The target is a MafI family immunity protein.

Target sequence: MIELEKRMQAVLDEISEYLAPDTEGNVRELLVHGEAGIALELLCTQLVEFDIAIPMKIKEQLAVFAEDMGMEVSELQELKAFTGVSRDGFY

Starting nanobody, numbered sequentially along the chain: QVQLQESGGGLVQPGGSLRLSCAASGSIDDIAVVGWYRQAPGKQREPVAISISETSPIYAEPVKGRFTISRDNAQNKVYLQMNSLKPEDTAVYYCWLFDRAARKQSWGQGTQVTVSS

The predicted pose of the binder on its target:
């Protein structure tokens, strides 16, 4: 579980600038207290609600986290993703 | 979407106590995550206490042993008991709810707590 938490922290670090500070704080607090499942739910919910596009590699990593925890997070299928260096477009 | 309204803030001397209440406009599901956050002047909003059903509450280190979060899902209320208050606890306190069934989070408008001689 500590390895999963480290990987989720790294994902948060990479997309931190796209998140509202309140959302990022909530997700990090849940994560560091062993609530990685709820943290993933909240993160994905907020990315969809605010229409935030993320790198495809990050979307794939979030899906792996859900699989590793045996979770179904329906928002994962709705996440907008992009490839390349810019989040302004979709591929 | 649940609307949240805080109450119970005010001016209190160091060492004093306050109890904050948060009224929700709709049902608080048993699996909902509820919490209290605070924002001091010039600082970012930070977590204070988080309650998840069926686990022990999570407290920020500066408030452990002094603050207690509780919830009354039947009354649609969340509480924060604050004891042994210190000047550094001065902040606007916000109620927060993540409705896991609806996949929505909500924030209250905040209540001011001022701890001063």
């Amino acid at each position: 579980m500590i390895e999963l938490e480290k990987r989720m922290q790294a994902v948060l670090d990479e997309i931190s600038e796209y998140l509202a500070p309140d959302t990022e704080g909530n997700v990090r607090e849940l994560l560091v207290h062993g609530e990685a499942g709820i943290a993933l739910e909240l993160l994905c919910t907020q990315l969809v609600e605010f229409d935030i596009a993320i790198p495809m590699k990050i979307k794939e990593q979030l899906a792996v986290f859900a699989e590793d925890m045996g979770m179904e997070v329906s928002e994962l299928q709705e996440l907008k993703a992009f490839t390349g260096v810019s989040r302004d477009g979709f591929y | 979407q649940v609307q949240l309204q805080e109450s119970g803030g005010g001016l209190v001397q160091p060492g004093g106590s306050l109890r904050l209440s948060c009224a929700a406009s709709g049902s608080i599901d048993d699996i909902a995550v509820v919490g209290w956050y605070r924002q001091a002047p010039g600082k970012q909003r930070e977590p204070v206490a988080i309650s998840i059903s069926e686990t022990s509450p999570i407290y920020a280190e500066p408030v452990k042993g002094r603050f207690t979060i509780s919830r009354d899902n039947a009354q649609n209320k969340v509480y924060l008991q604050m004891n042994s208050l210190k000047p550094e606890d001065t902040a606007v306190y916000y109620c927060w709810l993540f409705d896991r069934a609806a996949r929505k989070q909500s924030w209250g408008q905040g209540t001011q707590v001022t701890v001063s001689s």

All structures and outcomes here are computed; none comes from an experiment.

Round 1 makes Trp96→Gln in the binder's CDR3, which is predicted to diminish binding sharply. Trp96 packs against the target's Asn26, and with glutamine the model finds no reliable pose. The broad ring may supply support that a slimmer side chain cannot in this background. The starting design remains the baseline.

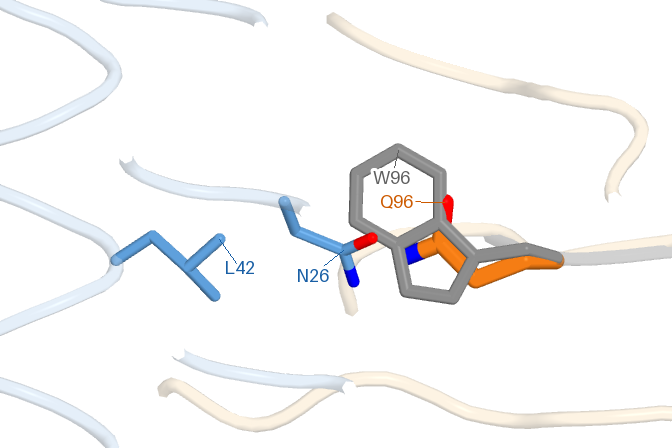
Trp96→Gln overlaid on the baseline pose near target Asn26 and Leu42, with the old side chain gray, the new one orange and target residues blue. These views use one predicted model apiece and draw its polar contacts as dashes; a bond that most other predictions lack is treated as absent in the text.

Round 2 pairs Ser56→Lys in CDR2 with Gln105→Val in CDR3, and the variant is predicted to bind more tightly. Valine gives up glutamine's hydrogen bond to the target's Gln46 but still packs there, so that bond appears dispensable. Neither residue at 56 makes steady contact, while the binder's framework Tyr37 gains a hydrogen bond to the backbone of target Asp22. The credit cannot be divided, and both mutations enter the baseline.

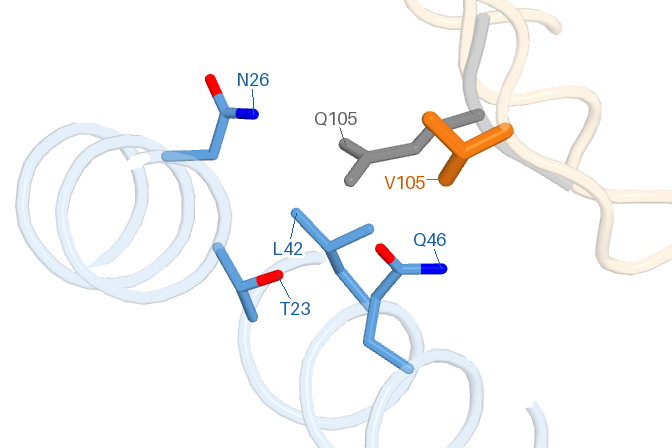
Gln105→Val beside target Thr23, Asn26, Leu42 and Gln46.

In round 3, Tyr59→His in CDR2 is predicted to boost binding. The tyrosine only grazes the target's Glu29 and His33, and histidine has no steady contact, so the benefit may be indirect. The binder's Lys56 now hydrogen-bonds to the backbone of His33, Ala32 meets target Ile38, and Val33 shifts from Ile38 to Leu30, although binder Gln44 and Ile52 lose some packing. His59 is carried forward.

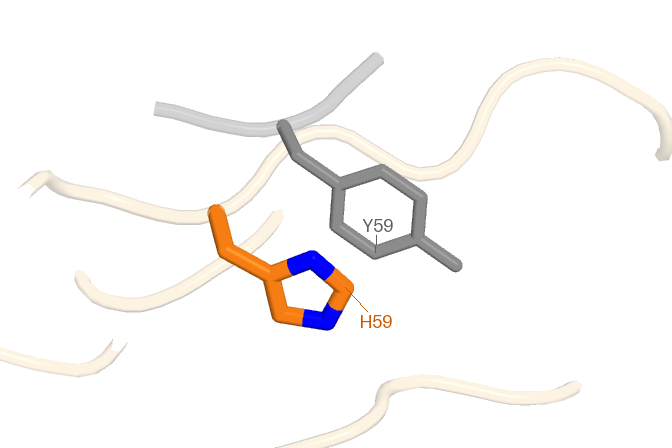
Tyr59→His, with no target residue near enough to be drawn.

Round 4 combines Lys56→Leu and Ile58→Gln in CDR2 with Phe98→Val in CDR3. The design is predicted to bind far more weakly and has no dependable pose. In the baseline, Lys56 forms a salt bridge with the target's Glu35, Ile58 rests on Glu29 and His33, and Phe98 lies across Ile38, Glu41, Leu42 and Thr45. Leucine removes the charge and valine is too short to cover the same surface, but the individual costs are unknown. All three are dropped.

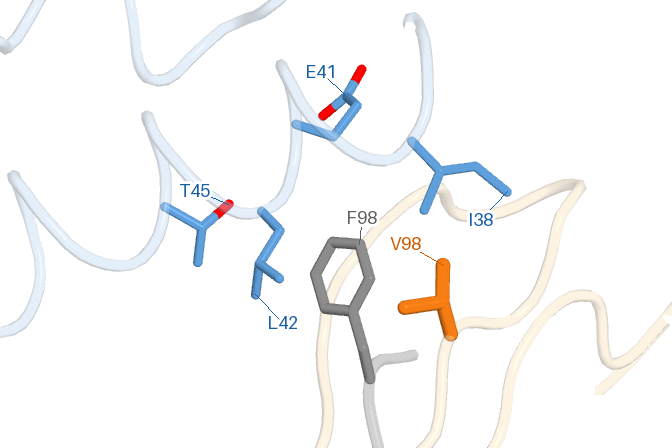
Phe98→Val among target Ile38, Glu41, Leu42 and Thr45.

Round 5 tries Ile58→Thr with Arg103→Lys in CDR3, leaving predicted binding about the same. Threonine keeps the packing on the target's Glu29 and His33 and adds hydrogen bonds to both. Lysine preserves arginine's salt bridge to Glu75 but loses the one to Glu41, and the binder's Lys56 loses its bond to the His33 backbone. Gains and losses may cancel. The baseline stays.

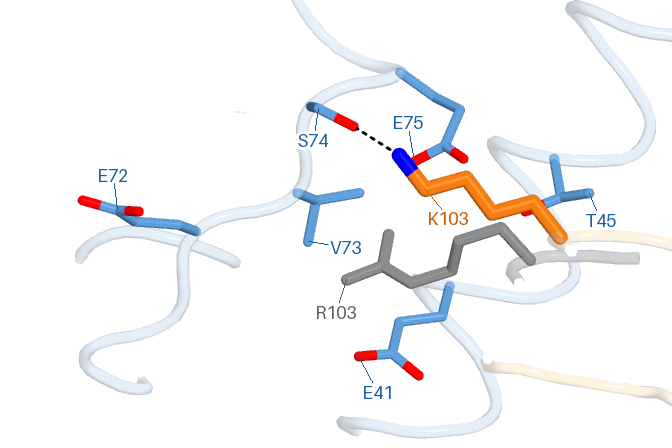
Arg103→Lys near target Glu41, Ser74 and Glu75.

Round 6 joins Ile31→Asn and Val34→Leu in CDR1 to Arg103→Lys, again with little predicted change in binding. Neither CDR1 position steadily touches the target, before or after. Lys103 keeps the salt bridge to target Glu75 and trades Glu41 for a hydrogen bond to Ser74. Elsewhere, the binder's Pro47 gains packing on Gly25 and Glu29, while Tyr37 loses its hydrogen bond to Asn26. Nothing is kept.

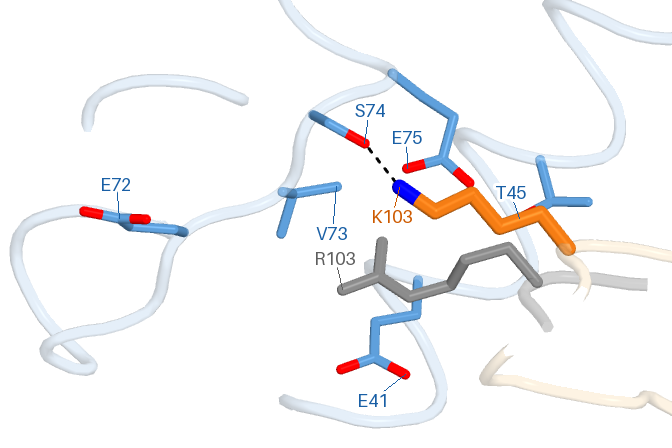
Arg103→Lys with target Glu41, Thr45, Ser74 and Glu75.

Round 7 brings together Ala32→Asn in CDR1, Trp96→Gln and Arg103→Lys, and the set is predicted to boost binding. Gln96 hydrogen-bonds to the target's Asn26, an amide pairing with an amide where tryptophan only packs. Asn32 gives up alanine's contact with Ile38, and the binder's Val33 returns there. Lys103 hydrogen-bonds to Ser74 and packs on Glu75, without arginine's salt bridges.

Trp96→Gln is very costly alone in round 1, so its effect evidently depends on the surrounding sequence, though which difference matters is unresolved. All three mutations join the baseline.

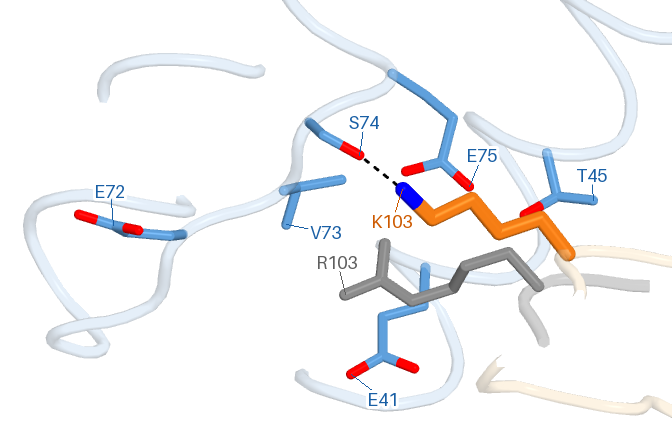
Arg103→Lys and the surrounding target residues, including Glu41, Ser74 and Glu75.

With Ile52→Thr in CDR2 and Phe98→Leu, round 8 is predicted to bind much more weakly. No convincing pose emerges. Ile52 ordinarily packs on the target's Glu35 and Ile38, and Phe98 covers Ile38 from its own loop. Both replacements reduce the nonpolar surface offered to this patch, a plausible cause of the decline. Neither is retained.

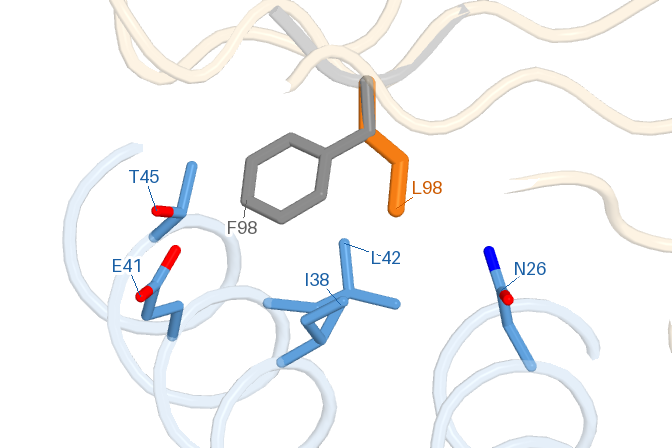
Phe98→Leu overlaid on the baseline pose beside target Ile38, Glu41, Leu42 and Thr45.

Round 9 introduces Ile50→Met in CDR2 and Arg100→Tyr and Lys103→Asp in CDR3, which together are predicted to diminish binding greatly. The model cannot place the binder with confidence. In the baseline, Ile50 packs on the target's Glu29 and Leu30, while Arg100 lies against Ile38 and forms a salt bridge with Glu41. Tyrosine cannot make that bridge, and Asp103 would put a negative charge beside Glu75. Poorer charge matching is a likely contributor, and the set is discarded.

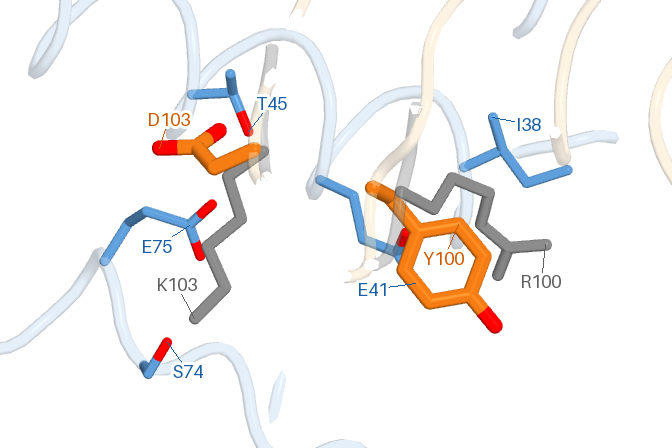
Arg100→Tyr and Lys103→Asp overlaid on the baseline pose near target Ile38, Glu41, Ser74 and Glu75.

Round 10 tests Lys56→Arg, Phe98→Trp and Lys103→Tyr. This variant is predicted to bind far more weakly, and its pose is uncertain. Arginine retains the charge that pairs position 56 with the target's Glu35. Tryptophan, however, may fit poorly where phenylalanine meets Leu42 and Thr45, and tyrosine removes a positive charge near Glu75. With no mutation isolated, these remain possibilities. The baseline holds.

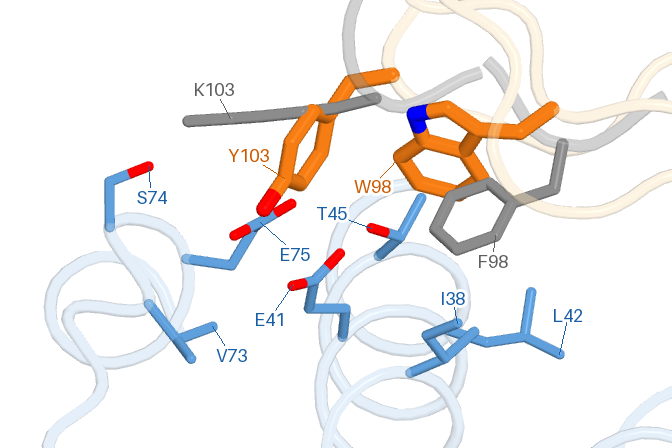
Phe98→Trp and Lys103→Tyr overlaid on the baseline pose near target Ile38, Leu42, Thr45 and Glu75.

In round 11, Arg100→Tyr and Lys104→Pro in CDR3 are predicted to diminish binding severely, leaving no trustworthy pose. The original residues form salt bridges with the target's Glu41 and Glu49, respectively. Neither replacement is charged, and proline also restricts the backbone, so lost attraction, an altered loop or both could be responsible. The pair is set aside.

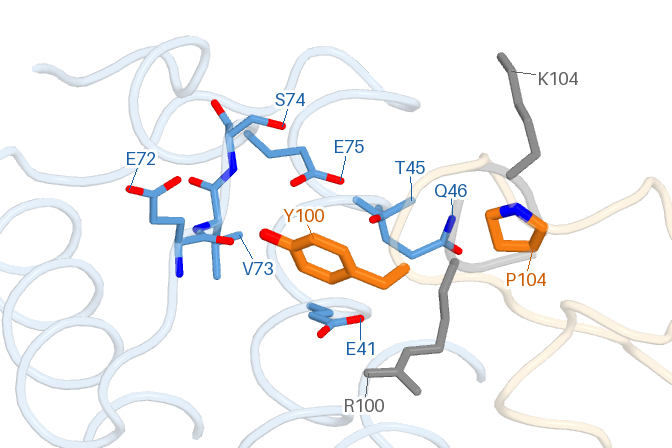
Arg100→Tyr and Lys104→Pro overlaid on the baseline pose near target Glu41, Thr45, Gln46 and Glu75.

Round 12 makes Phe98→Leu alone, and the design is predicted to bind much more weakly. Again there is no reliable pose. Leucine is hydrophobic but lacks the flat ring that spans the target's Ile38, Glu41, Leu42 and Thr45, suggesting that shape matters here. This mutation could by itself account for round 8, which leaves the effect of Ile52→Thr unknown. Phe98 stays.

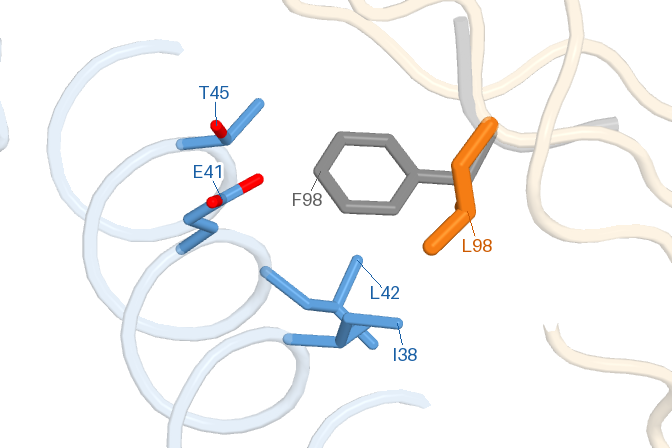
Phe98→Leu overlaid on the baseline pose against target Ile38, Glu41, Leu42 and Thr45.

Phe98→Met, the sole mutation of round 13, is also predicted to diminish binding steeply. The model settles on no pose. Methionine is long and adaptable, but its flexible chain apparently cannot replace a rigid aromatic face on this stretch of target helix. The baseline is unchanged.

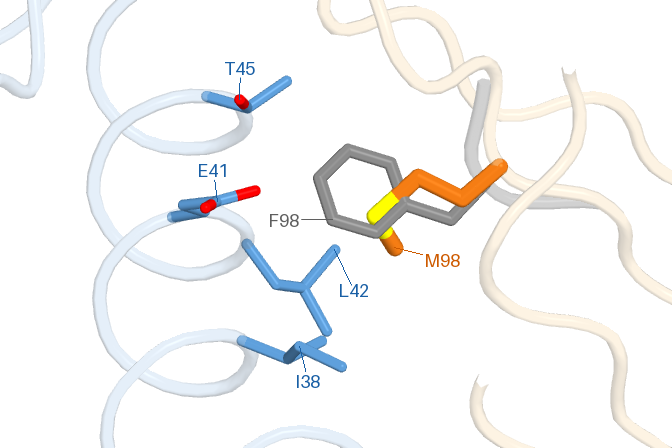
Phe98→Met overlaid on the baseline pose against target Ile38, Glu41, Leu42 and Thr45.

Round 14 returns to Ile31→Asn and Val34→Leu, and the variant is predicted to bind more tightly. Neither position has steady target contact in either form, so the contacts do not explain the gain. An effect on the shape of CDR1 is conceivable. The same pair is part of a neutral set in round 6, another hint that context matters. Both enter the baseline.

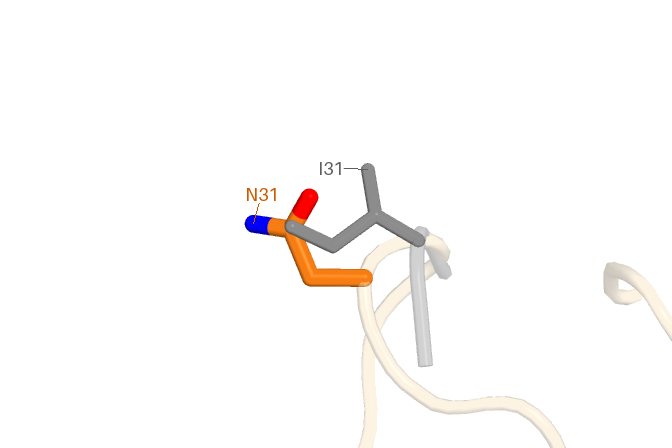
Ile31→Asn, with no target residue close enough to appear.

Round 15 makes the reversions His59→Tyr and Gln96→Trp along with Phe98→Trp, a combination predicted to diminish binding greatly. Here a pose survives. Position 59 keeps its backbone hydrogen bond to the target's His33, while Trp96 replaces the hydrogen bond to Asn26 with packing. Trp98 touches Ile38, Glu41 and Leu42 but misses Thr45, and the binder's Val33 and Arg100 both leave Ile38. Two bulky rings may unsettle the fit, despite new hydrogen bonds from binder Tyr37 to the target backbone. None is adopted.

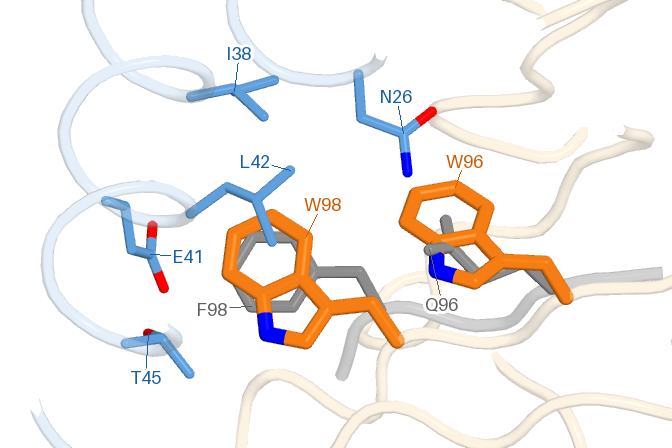
Phe98→Trp and Gln96→Trp beside target Asn26, Ile38, Glu41, Leu42 and Thr45.

Round 16 combines Ile50→Arg, Phe98→Leu and Arg100→Asn, and is predicted to bind far more weakly. No credible pose remains. Arginine puts a charge where Ile50 packs on the target's Leu30 and Glu29, and asparagine cannot form Arg100's salt bridge to Glu41. Since Phe98→Leu is already very damaging alone, little can be concluded about the other two. The baseline stands.

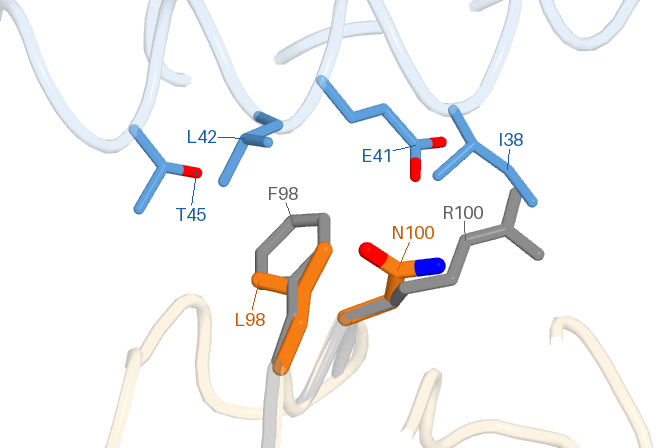
Phe98→Leu and Arg100→Asn overlaid on the baseline pose near target Ile38, Glu41, Leu42 and Thr45.

The best design is that of round 14, which has a confidently modelled interface and is predicted to bind far more tightly than the start. It carries Ile31→Asn, Ala32→Asn, Val34→Leu, Ser56→Lys, Tyr59→His, Trp96→Gln, Arg103→Lys and Gln105→Val.

Final sequence: QVQLQESGGGLVQPGGSLRLSCAASGSIDDNNVLGWYRQAPGKQREPVAISISETKPIHAEPVKGRFTISRDNAQNKVYLQMNSLKPEDTAVYYCQLFDRAAKKVSWGQGTQVTVSS

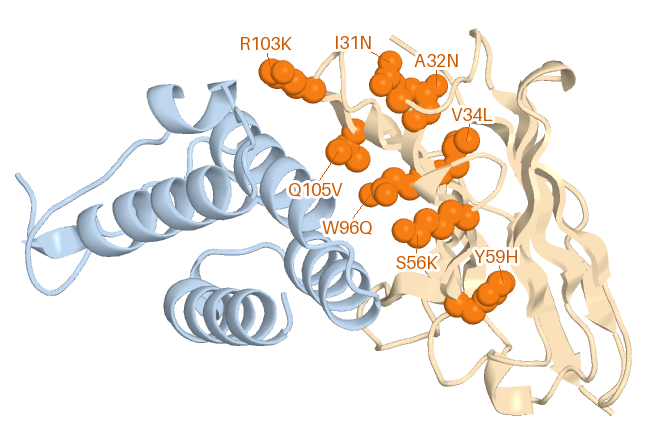
The whole final complex, with the target pale blue, the binder pale orange and side chains that differ from the start as orange spheres.

The predictions most clearly favor phenylalanine at binder position 98, lying across the target's Ile38, Glu41, Leu42 and Thr45. Leucine and methionine each fare badly alone, and valine and tryptophan appear only in much weaker combinations. Around it, the best model uses nonpolar side chains: Val33 and Ile52 on target Ile38, Ile50 on Leu30, and Val105 on Gln46.

They also favor positive charge facing this acidic surface, with binder Arg45 at Asp22, Lys56 at Glu35, Arg100 at Glu41, and lysine or arginine at 103 near Glu75, though none of these charges is removed in isolation. Target Asn26 takes hydrogen bonds from Tyr37 and Gln96, the latter favored only in the later background. Position 58 appears to accept isoleucine or threonine, and His59 and the Asn31 and Leu34 pair seem to help indirectly. The predictions argue against replacing Phe98, stripping positive charge from CDR3, or assuming that a mutation behaves alike in every background.